Fitting a nanobody to a magnesium transporter

This site on a magnesium transporter from Oscillospiraceae poses a problem of mixed chemistry. Its helices and an adjoining loop display hydrophobic side chains among amides, acids and a few bases, so a binder has to cover the greasy patches while satisfying the polar groups beside them. The binder here is a 126-residue nanobody, numbered sequentially along its chain, as is the target. All structures and binding effects are computed, not measured, and they may be mistaken.

Target sequence: MVNEQKILEIIEKRRKAHPQDPQKEKLFWFPLRDALGDNEQDALFYLNNIDDDKAVFFSEIYEDVIERFPSNEMENIFKDIIDRAREYMITNDVFE

Starting nanobody: DVQLVESGGGLVQAGGSLRVSCAASGRTSSIRIMGWFRQAPGKEREFVAAISQIIDLTYYADSVKGRFTISRDSAKNTVYLQMNSLKPEDTAVYYCAAMGRGLTETNLYTGDGLYWGQGTQVTVSS

Co-folded model of the target and the binder:
Amino acid sequence: MVNEQKILEIIEKRRKAHPQDPQKEKLFWFPLRDALGDNEQDALFYLNNIDDDKAVFFSEIYEDVIERFPSNEMENIFKDIIDRAREYMITNDVFE
Amino acid sequence: DVQLVESGGGLVQAGGSLRVSCAASGRTSSIRIMGWFRQAPGKEREFVAAISQIIDLTYYADSVKGRFTISRDSAKNTVYLQMNSLKPEDTAVYYCAAMGRGLTETNLYTGDGLYWGQGTQVTVSS
Repeated sequence: MVNEQKILEIIEKRRKAHPQDPQKEKLFWFPLRDALGDNEQDALFYLNNIDDDKAVFFSEIYEDVIERFPSNEMENIFKDIIDRAREYMITNDVFE
Repeated sequence: DVQLVESGGGLVQAGGSLRVSCAASGRTSSIRIMGWFRQAPGKEREFVAAISQIIDLTYYADSVKGRFTISRDSAKNTVYLQMNSLKPEDTAVYYCAAMGRGLTETNLYTGDGLYWGQGTQVTVSS
């Protein structure tokens, strides 16, 4: 089951952290991946519907999520997420 | 700014098949999921089926699994519901619905915040 409250908490902390925080994997990436839970269908639904600013943060953990849920559907949703994250970062100067 | 238009409803005998369609127009790029709900006389509207507009992912209510198939044609911004082995209990107005970004699974179940079509009547005679 996707832990939406935990996702919001992690994202808020990541937003305030230095983009190159040396502990980013431990503090943000692994907890964010784990917050998607263990059910691929639930994770796909959640990721299918996220807004653009969340796409920025999930784009960072692409490889971690694919390792956990290796499927064509997950690859395809992350292609969408990465494209949206790139567009959002350019427009809003996120992670510059 | 999203308009949904259903078609294909009608009268069919029990055991028969029917296909309904929903065409989306307007700001369709914001649509993440399209699907179908139905409402029988005197009952609350209930979820039937949904399909992602981004990936190959479908959802079905237990009452229709194995009998109904949802599909999409991305080039036409259209979704279809193929209804086989129809029963009198399937008689209802079938509504097309669309879900945009930022909504959750709760919104899909409740219908809150979705775009809606006008409905198409499906009647299954015994």

At the outset, the nanobody's CDR1 loop meets target F45, N48 and D80, CDR2 lies against L44, F45, N48, N76, I77 and D80, and CDR3 reaches F45, N49, D52 and R84. Each mutant is made from the working design, the best so far, and compared with it.

Does R101V make the nanobody bind more tightly? Yes, it is predicted to. In CDR3, the arginine forms a salt bridge with target D52 but also lies against the like-charged R84. Valine gives up both and packs on target D51, while binder R32 and the backbone of binder L103 gain contacts with target N49. Relief from repulsion and a closer fit plausibly outweigh the lost bridge. The working design takes on R101V.

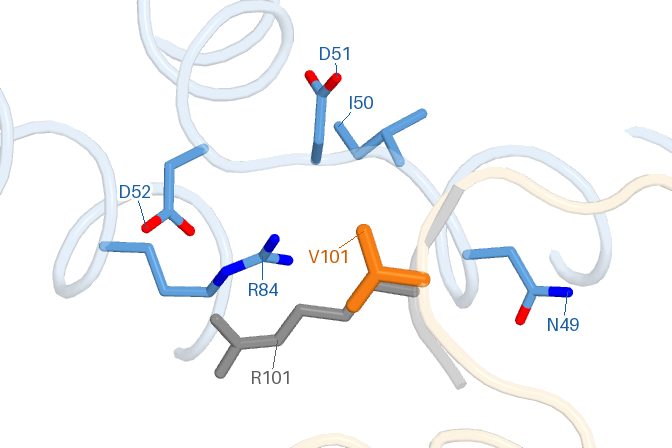
R101V near target N49, I50, D51, D52 and R84, with the old side chain gray, the new one orange and target residues blue. Here and below, any dashes link polar atoms that lie close in one sampled model; the discussion ignores those that don't recur across predictions.

Does T104Q help binding? No, predicted binding stays about the same. This CDR3 threonine only grazes target E4 and F45, whereas the longer glutamine packs on E4 and hydrogen-bonds to it. Such a bond may do little more than replace one with water. The threonine stays.

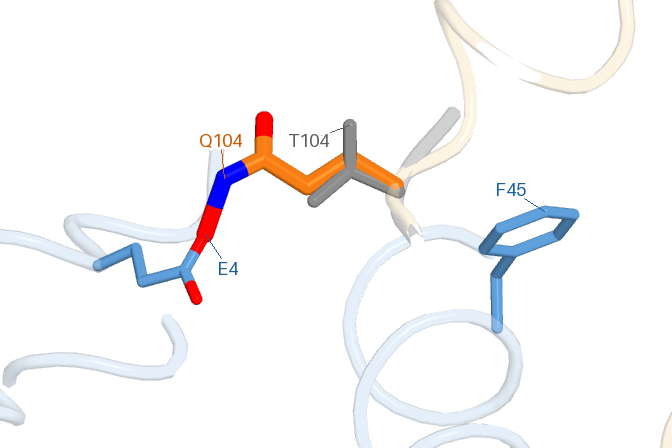
T104Q with target E4 and F45.

Does G100V improve or worsen binding? Neither; it looks neutral in the model. At this CDR3 position, glycine and valine alike make no lasting contact with the target, so the added hydrophobic surface apparently has nothing to cover. The working design is unchanged.

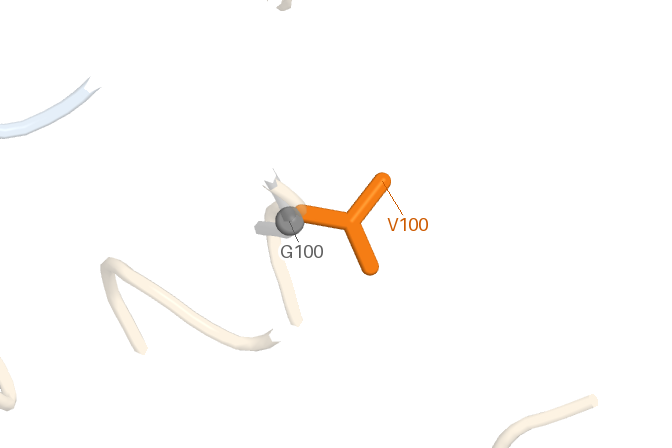
G100V, with no target residue close enough to be drawn.

Is binding lost with R32Q? Yes, predicted binding declines sharply. The CDR1 arginine forms a salt bridge with target D80, hydrogen-bonds with N48 and packs on N49, though it also sits near R84. Glutamine is polar but shorter and uncharged, so it cannot supply the bridge. The mutant has no reliable modelled pose, which leaves its contacts unknown, and it is dropped.

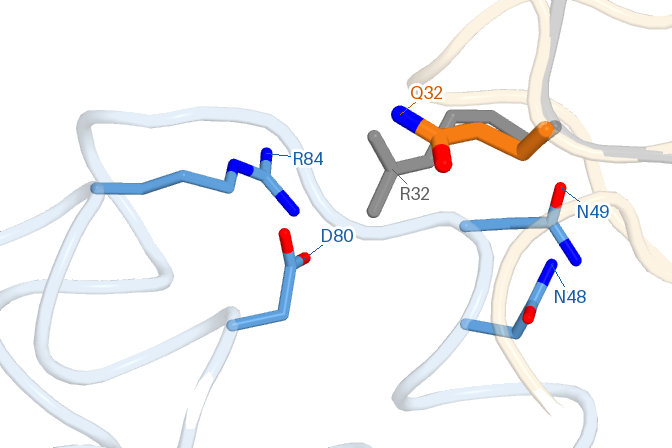
R32Q with target N48, N49, D80 and R84.

How does L57H rate as a change to the binder? Harmful, most likely, with weaker binding predicted. The CDR2 leucine packs on target L44. Histidine instead packs on Q41 and hydrogen-bonds to it, and the bond from the binder's L103 backbone to target N49 disappears. A polar contact seems a poor exchange for the hydrophobic one, and leucine is kept.

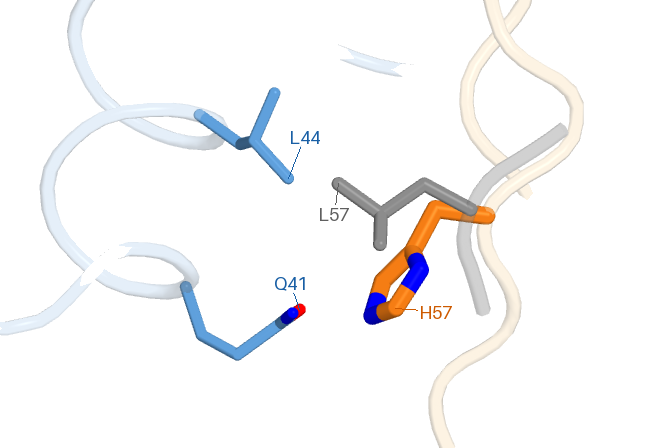
L57H with target Q41 and L44.

What is the likely effect of I55L? A predicted loss in binding. In CDR2, isoleucine packs on target N76 and I77. Leucine has the same atoms but branches farther from the backbone, which may spoil the fit. That is only a guess, since the model cannot place this mutant with confidence. Isoleucine stays.

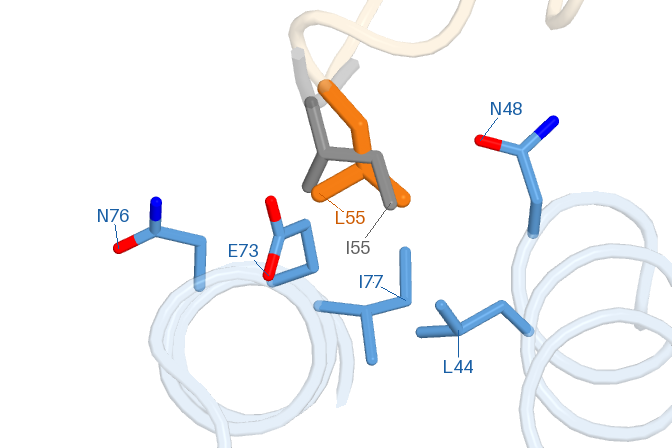
I55L with target L44, N48, E73, N76 and I77.

Does the R32G mutant bind more tightly than the working design? No; its predicted binding is far weaker. Glycine removes the CDR1 side chain that reaches target D80 and frees the loop to flex. No dependable pose emerges, but the loss suggests that arginine contributes much more than its nearness to target R84 costs. The mutant is set aside.

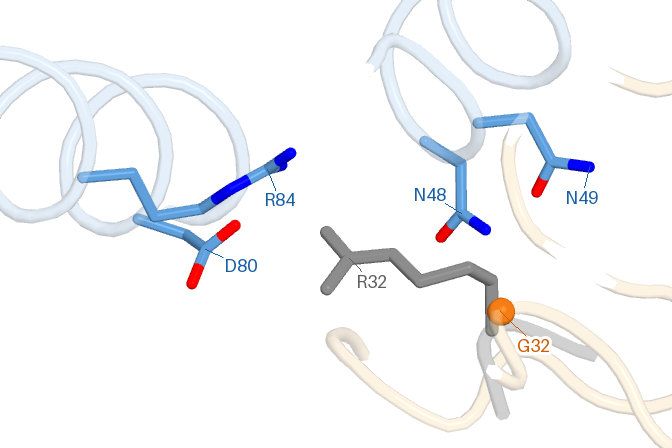
R32G with target N48, N49, D80 and R84.

Does R32D make for better binding? No, it is expected to bind much worse. Aspartate could in principle attract target R84, but it would replace the salt bridge to D80 with a like charge. Again the pose is uncertain. Glutamine, glycine and aspartate all lack arginine's reach and positive charge, a plausible common cause, and R32 remains.

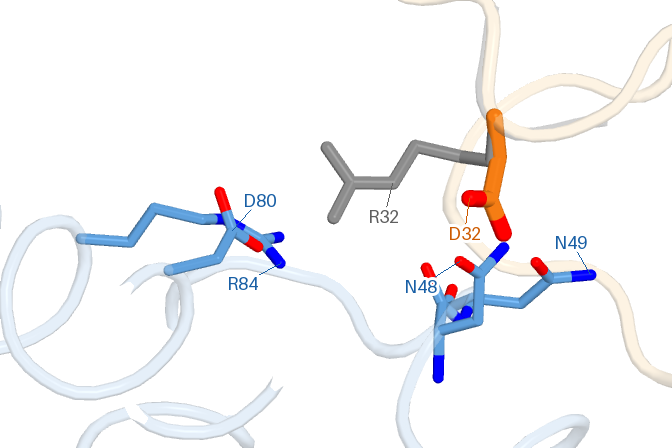
R32D laid onto the earlier design's pose, with target N48, N49, D80 and R84.

Does G102N improve or worsen binding? It improves it, according to the prediction. The CDR3 glycine offers just a backbone-to-backbone hydrogen bond with target N49. Asparagine preserves this, packs on D51, and adds hydrogen bonds to the D51 backbone and the side chains of D51 and K54. An amide both donates and accepts, which suits neighboring acidic and basic partners. G102N joins R101V in the working design.

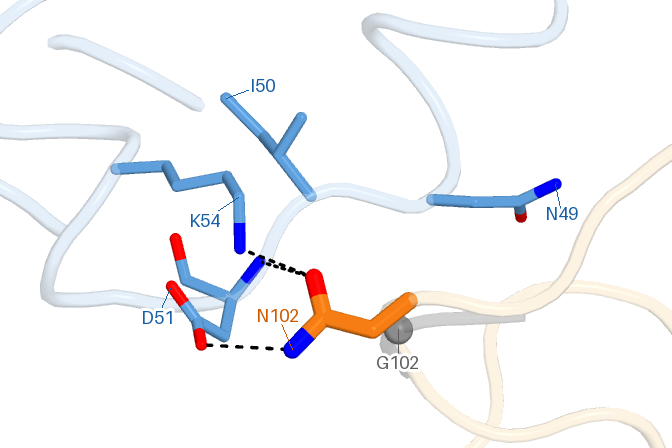
G102N with target N49, I50, D51 and K54.

Is binding lost with I55L now that N102 is in place? Yes, predicted binding declines, and this time there is a pose to inspect. Leucine keeps target I77 but trades N76 for L44. Binder S52 loses its hydrogen bond to target N48, while the binder's G100 backbone gains one to N49. The different branching appears to reseat CDR2 less favorably, so I55 is retained.

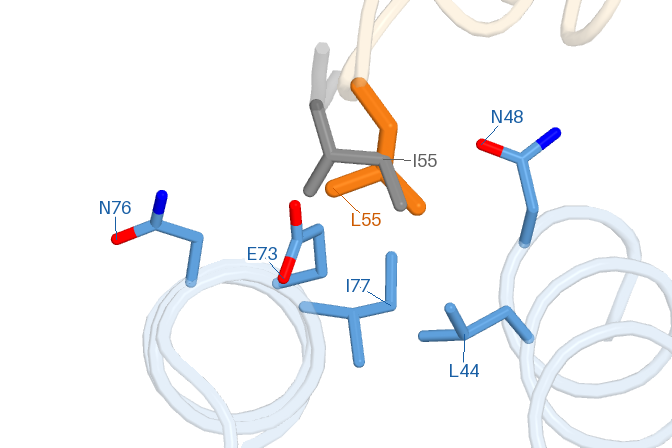
I55L in the newer background, with target L44, N48, E73, N76 and I77.

How does T58F rate? Beneficial, most likely, with a gain in predicted binding. The CDR2 threonine has no steady contact with the target, and phenylalanine merely brushes Q41. Nearby, the backbone of binder D56 gains a hydrogen bond to target E73, although this puts like charges close together. The ring may act indirectly by adjusting the loop, as its own contacts do not explain the gain. T58F is carried forward.

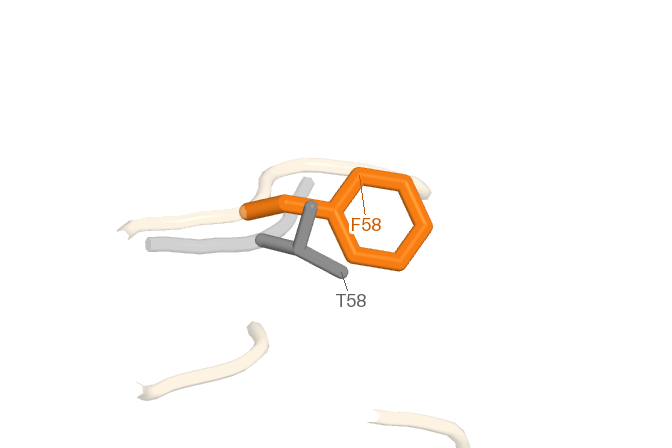
T58F, with no target residue near enough to be shown.

What is the likely effect of L103I? A large loss in predicted binding. Either side chain at this CDR3 position only skims target F45 and N49, so local contacts give no explanation. Over in CDR2, I55 and the D56 backbone both lose their contacts with target E73. Branching next to the backbone may reshape CDR3 and tilt the nanobody. Leucine stays.

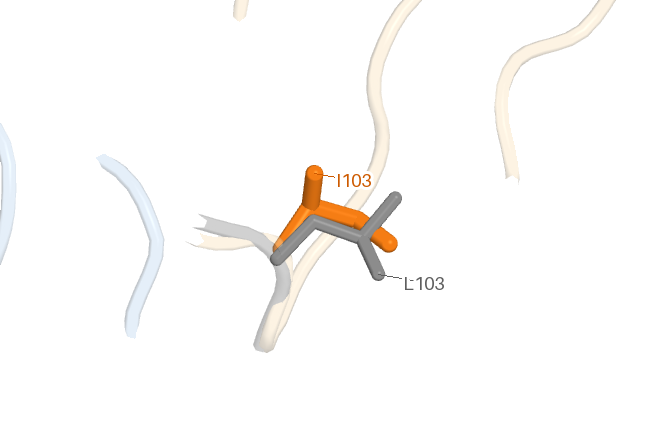
L103I, with no target residue within drawing range.

Does the N102G mutant bind more tightly? No; binding is predicted to be weaker. Returning to glycine keeps the backbone bond with target N49 but removes the contacts with D51 and K54. The binder's L103 backbone regains its bond to N49, apparently too little to compensate. This reversal supports the value of the asparagine side chain, which is kept.

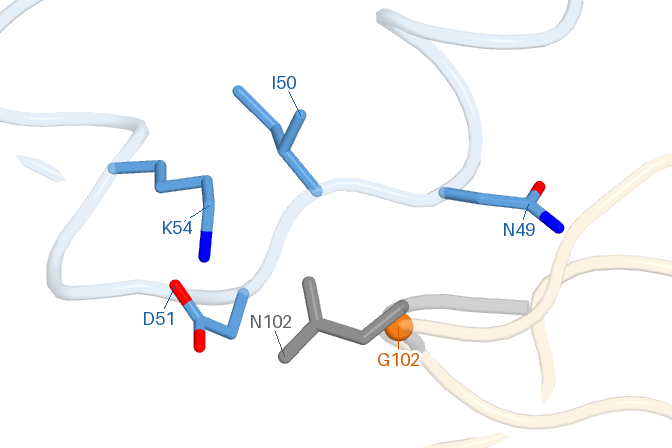
N102G with target N49, I50, D51 and K54.

Does L57G help binding? No, modelled binding is much worse. In the working design, this CDR2 leucine packs on target Q41 and L44, and glycine holds neither. The hydrogen bonds from binder D56 to target E73 and from binder N102 to target K54 also vanish. Leucine probably helps seat the wider interface, and it remains.

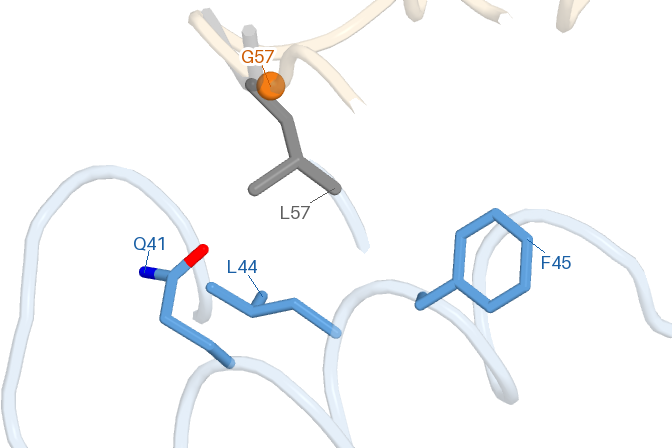
L57G with target Q41, L44 and F45.

Does N102H improve or worsen binding? It worsens it greatly in the prediction. Histidine keeps the backbone bond with target N49 and still packs on and hydrogen-bonds to D51, but loses the bonds to K54 and the D51 backbone. Binder V101 gains packing on N49. Since even glycine costs less, the missing bonds are unlikely to be the whole story; the ring may also fit awkwardly. Asparagine stays.

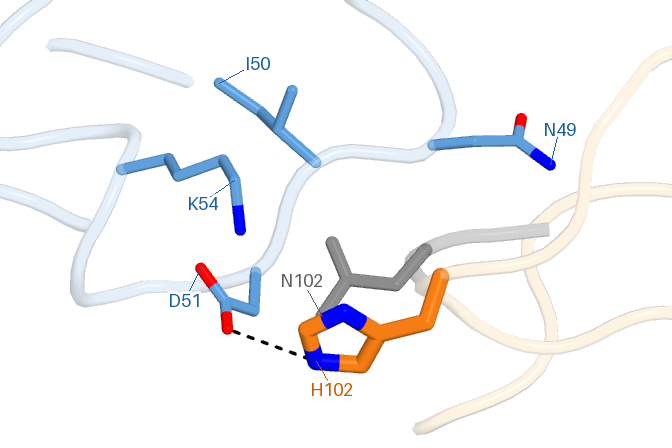
N102H with target N49, I50, D51 and K54.

Is binding lost with L57W? Yes, it is predicted to decline. Tryptophan keeps target Q41 and L44 and also reaches F45, while binder I54 gains packing on target N48 and binder L103 a backbone bond to N49. However, binder I55 leaves target L44, and binder D56 draws away from E73, losing its hydrogen bond. The large ring seems to displace its CDR2 neighbors, and the mutant is dropped.

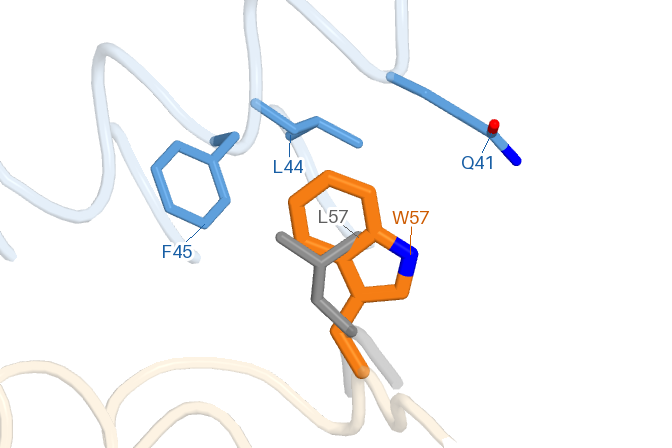
L57W with target Q41, L44 and F45.

The best design overall is R101V/G102N/T58F. It is predicted to bind far better than the starting nanobody, with a confidently modelled interface.

Final nanobody: DVQLVESGGGLVQAGGSLRVSCAASGRTSSIRIMGWFRQAPGKEREFVAAISQIIDLFYYADSVKGRFTISRDSAKNTVYLQMNSLKPEDTAVYYCAAMGVNLTETNLYTGDGLYWGQGTQVTVSS

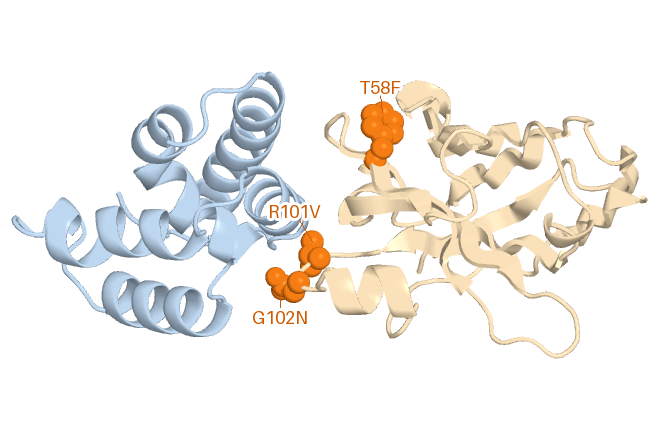
The whole final complex, with the target pale blue, the binder pale orange and side chains that differ from the start as orange spheres.

For this target, the predictions favor hydrophobic cover on the helices with well-matched polar groups alongside. Binder I33, Y59, M99, E105 and L108 gather on target F45, binder I54 lies on I77 and D80, and binder S52 hydrogen-bonds to N48, though none of these is tested by mutation. Around target L44 and I77, shape matters: binder position 55 prefers isoleucine to leucine, and 57 prefers leucine to a ring or to no side chain. Among the polar contacts, the model favors arginine at binder 32 to pair with target D80, and a compact amide at 102 to link D51 and K54. Valine at 101 and phenylalanine at 58 also help, the latter perhaps indirectly.

The predictions argue against replacing R32, keeping an arginine at binder 101 beside target R84, and putting histidine at 102 or isoleucine at 103. The larger side chains tried at 100 and 104 bring no expected benefit. A new contact appears to pay only when the rest of the interface stays well seated.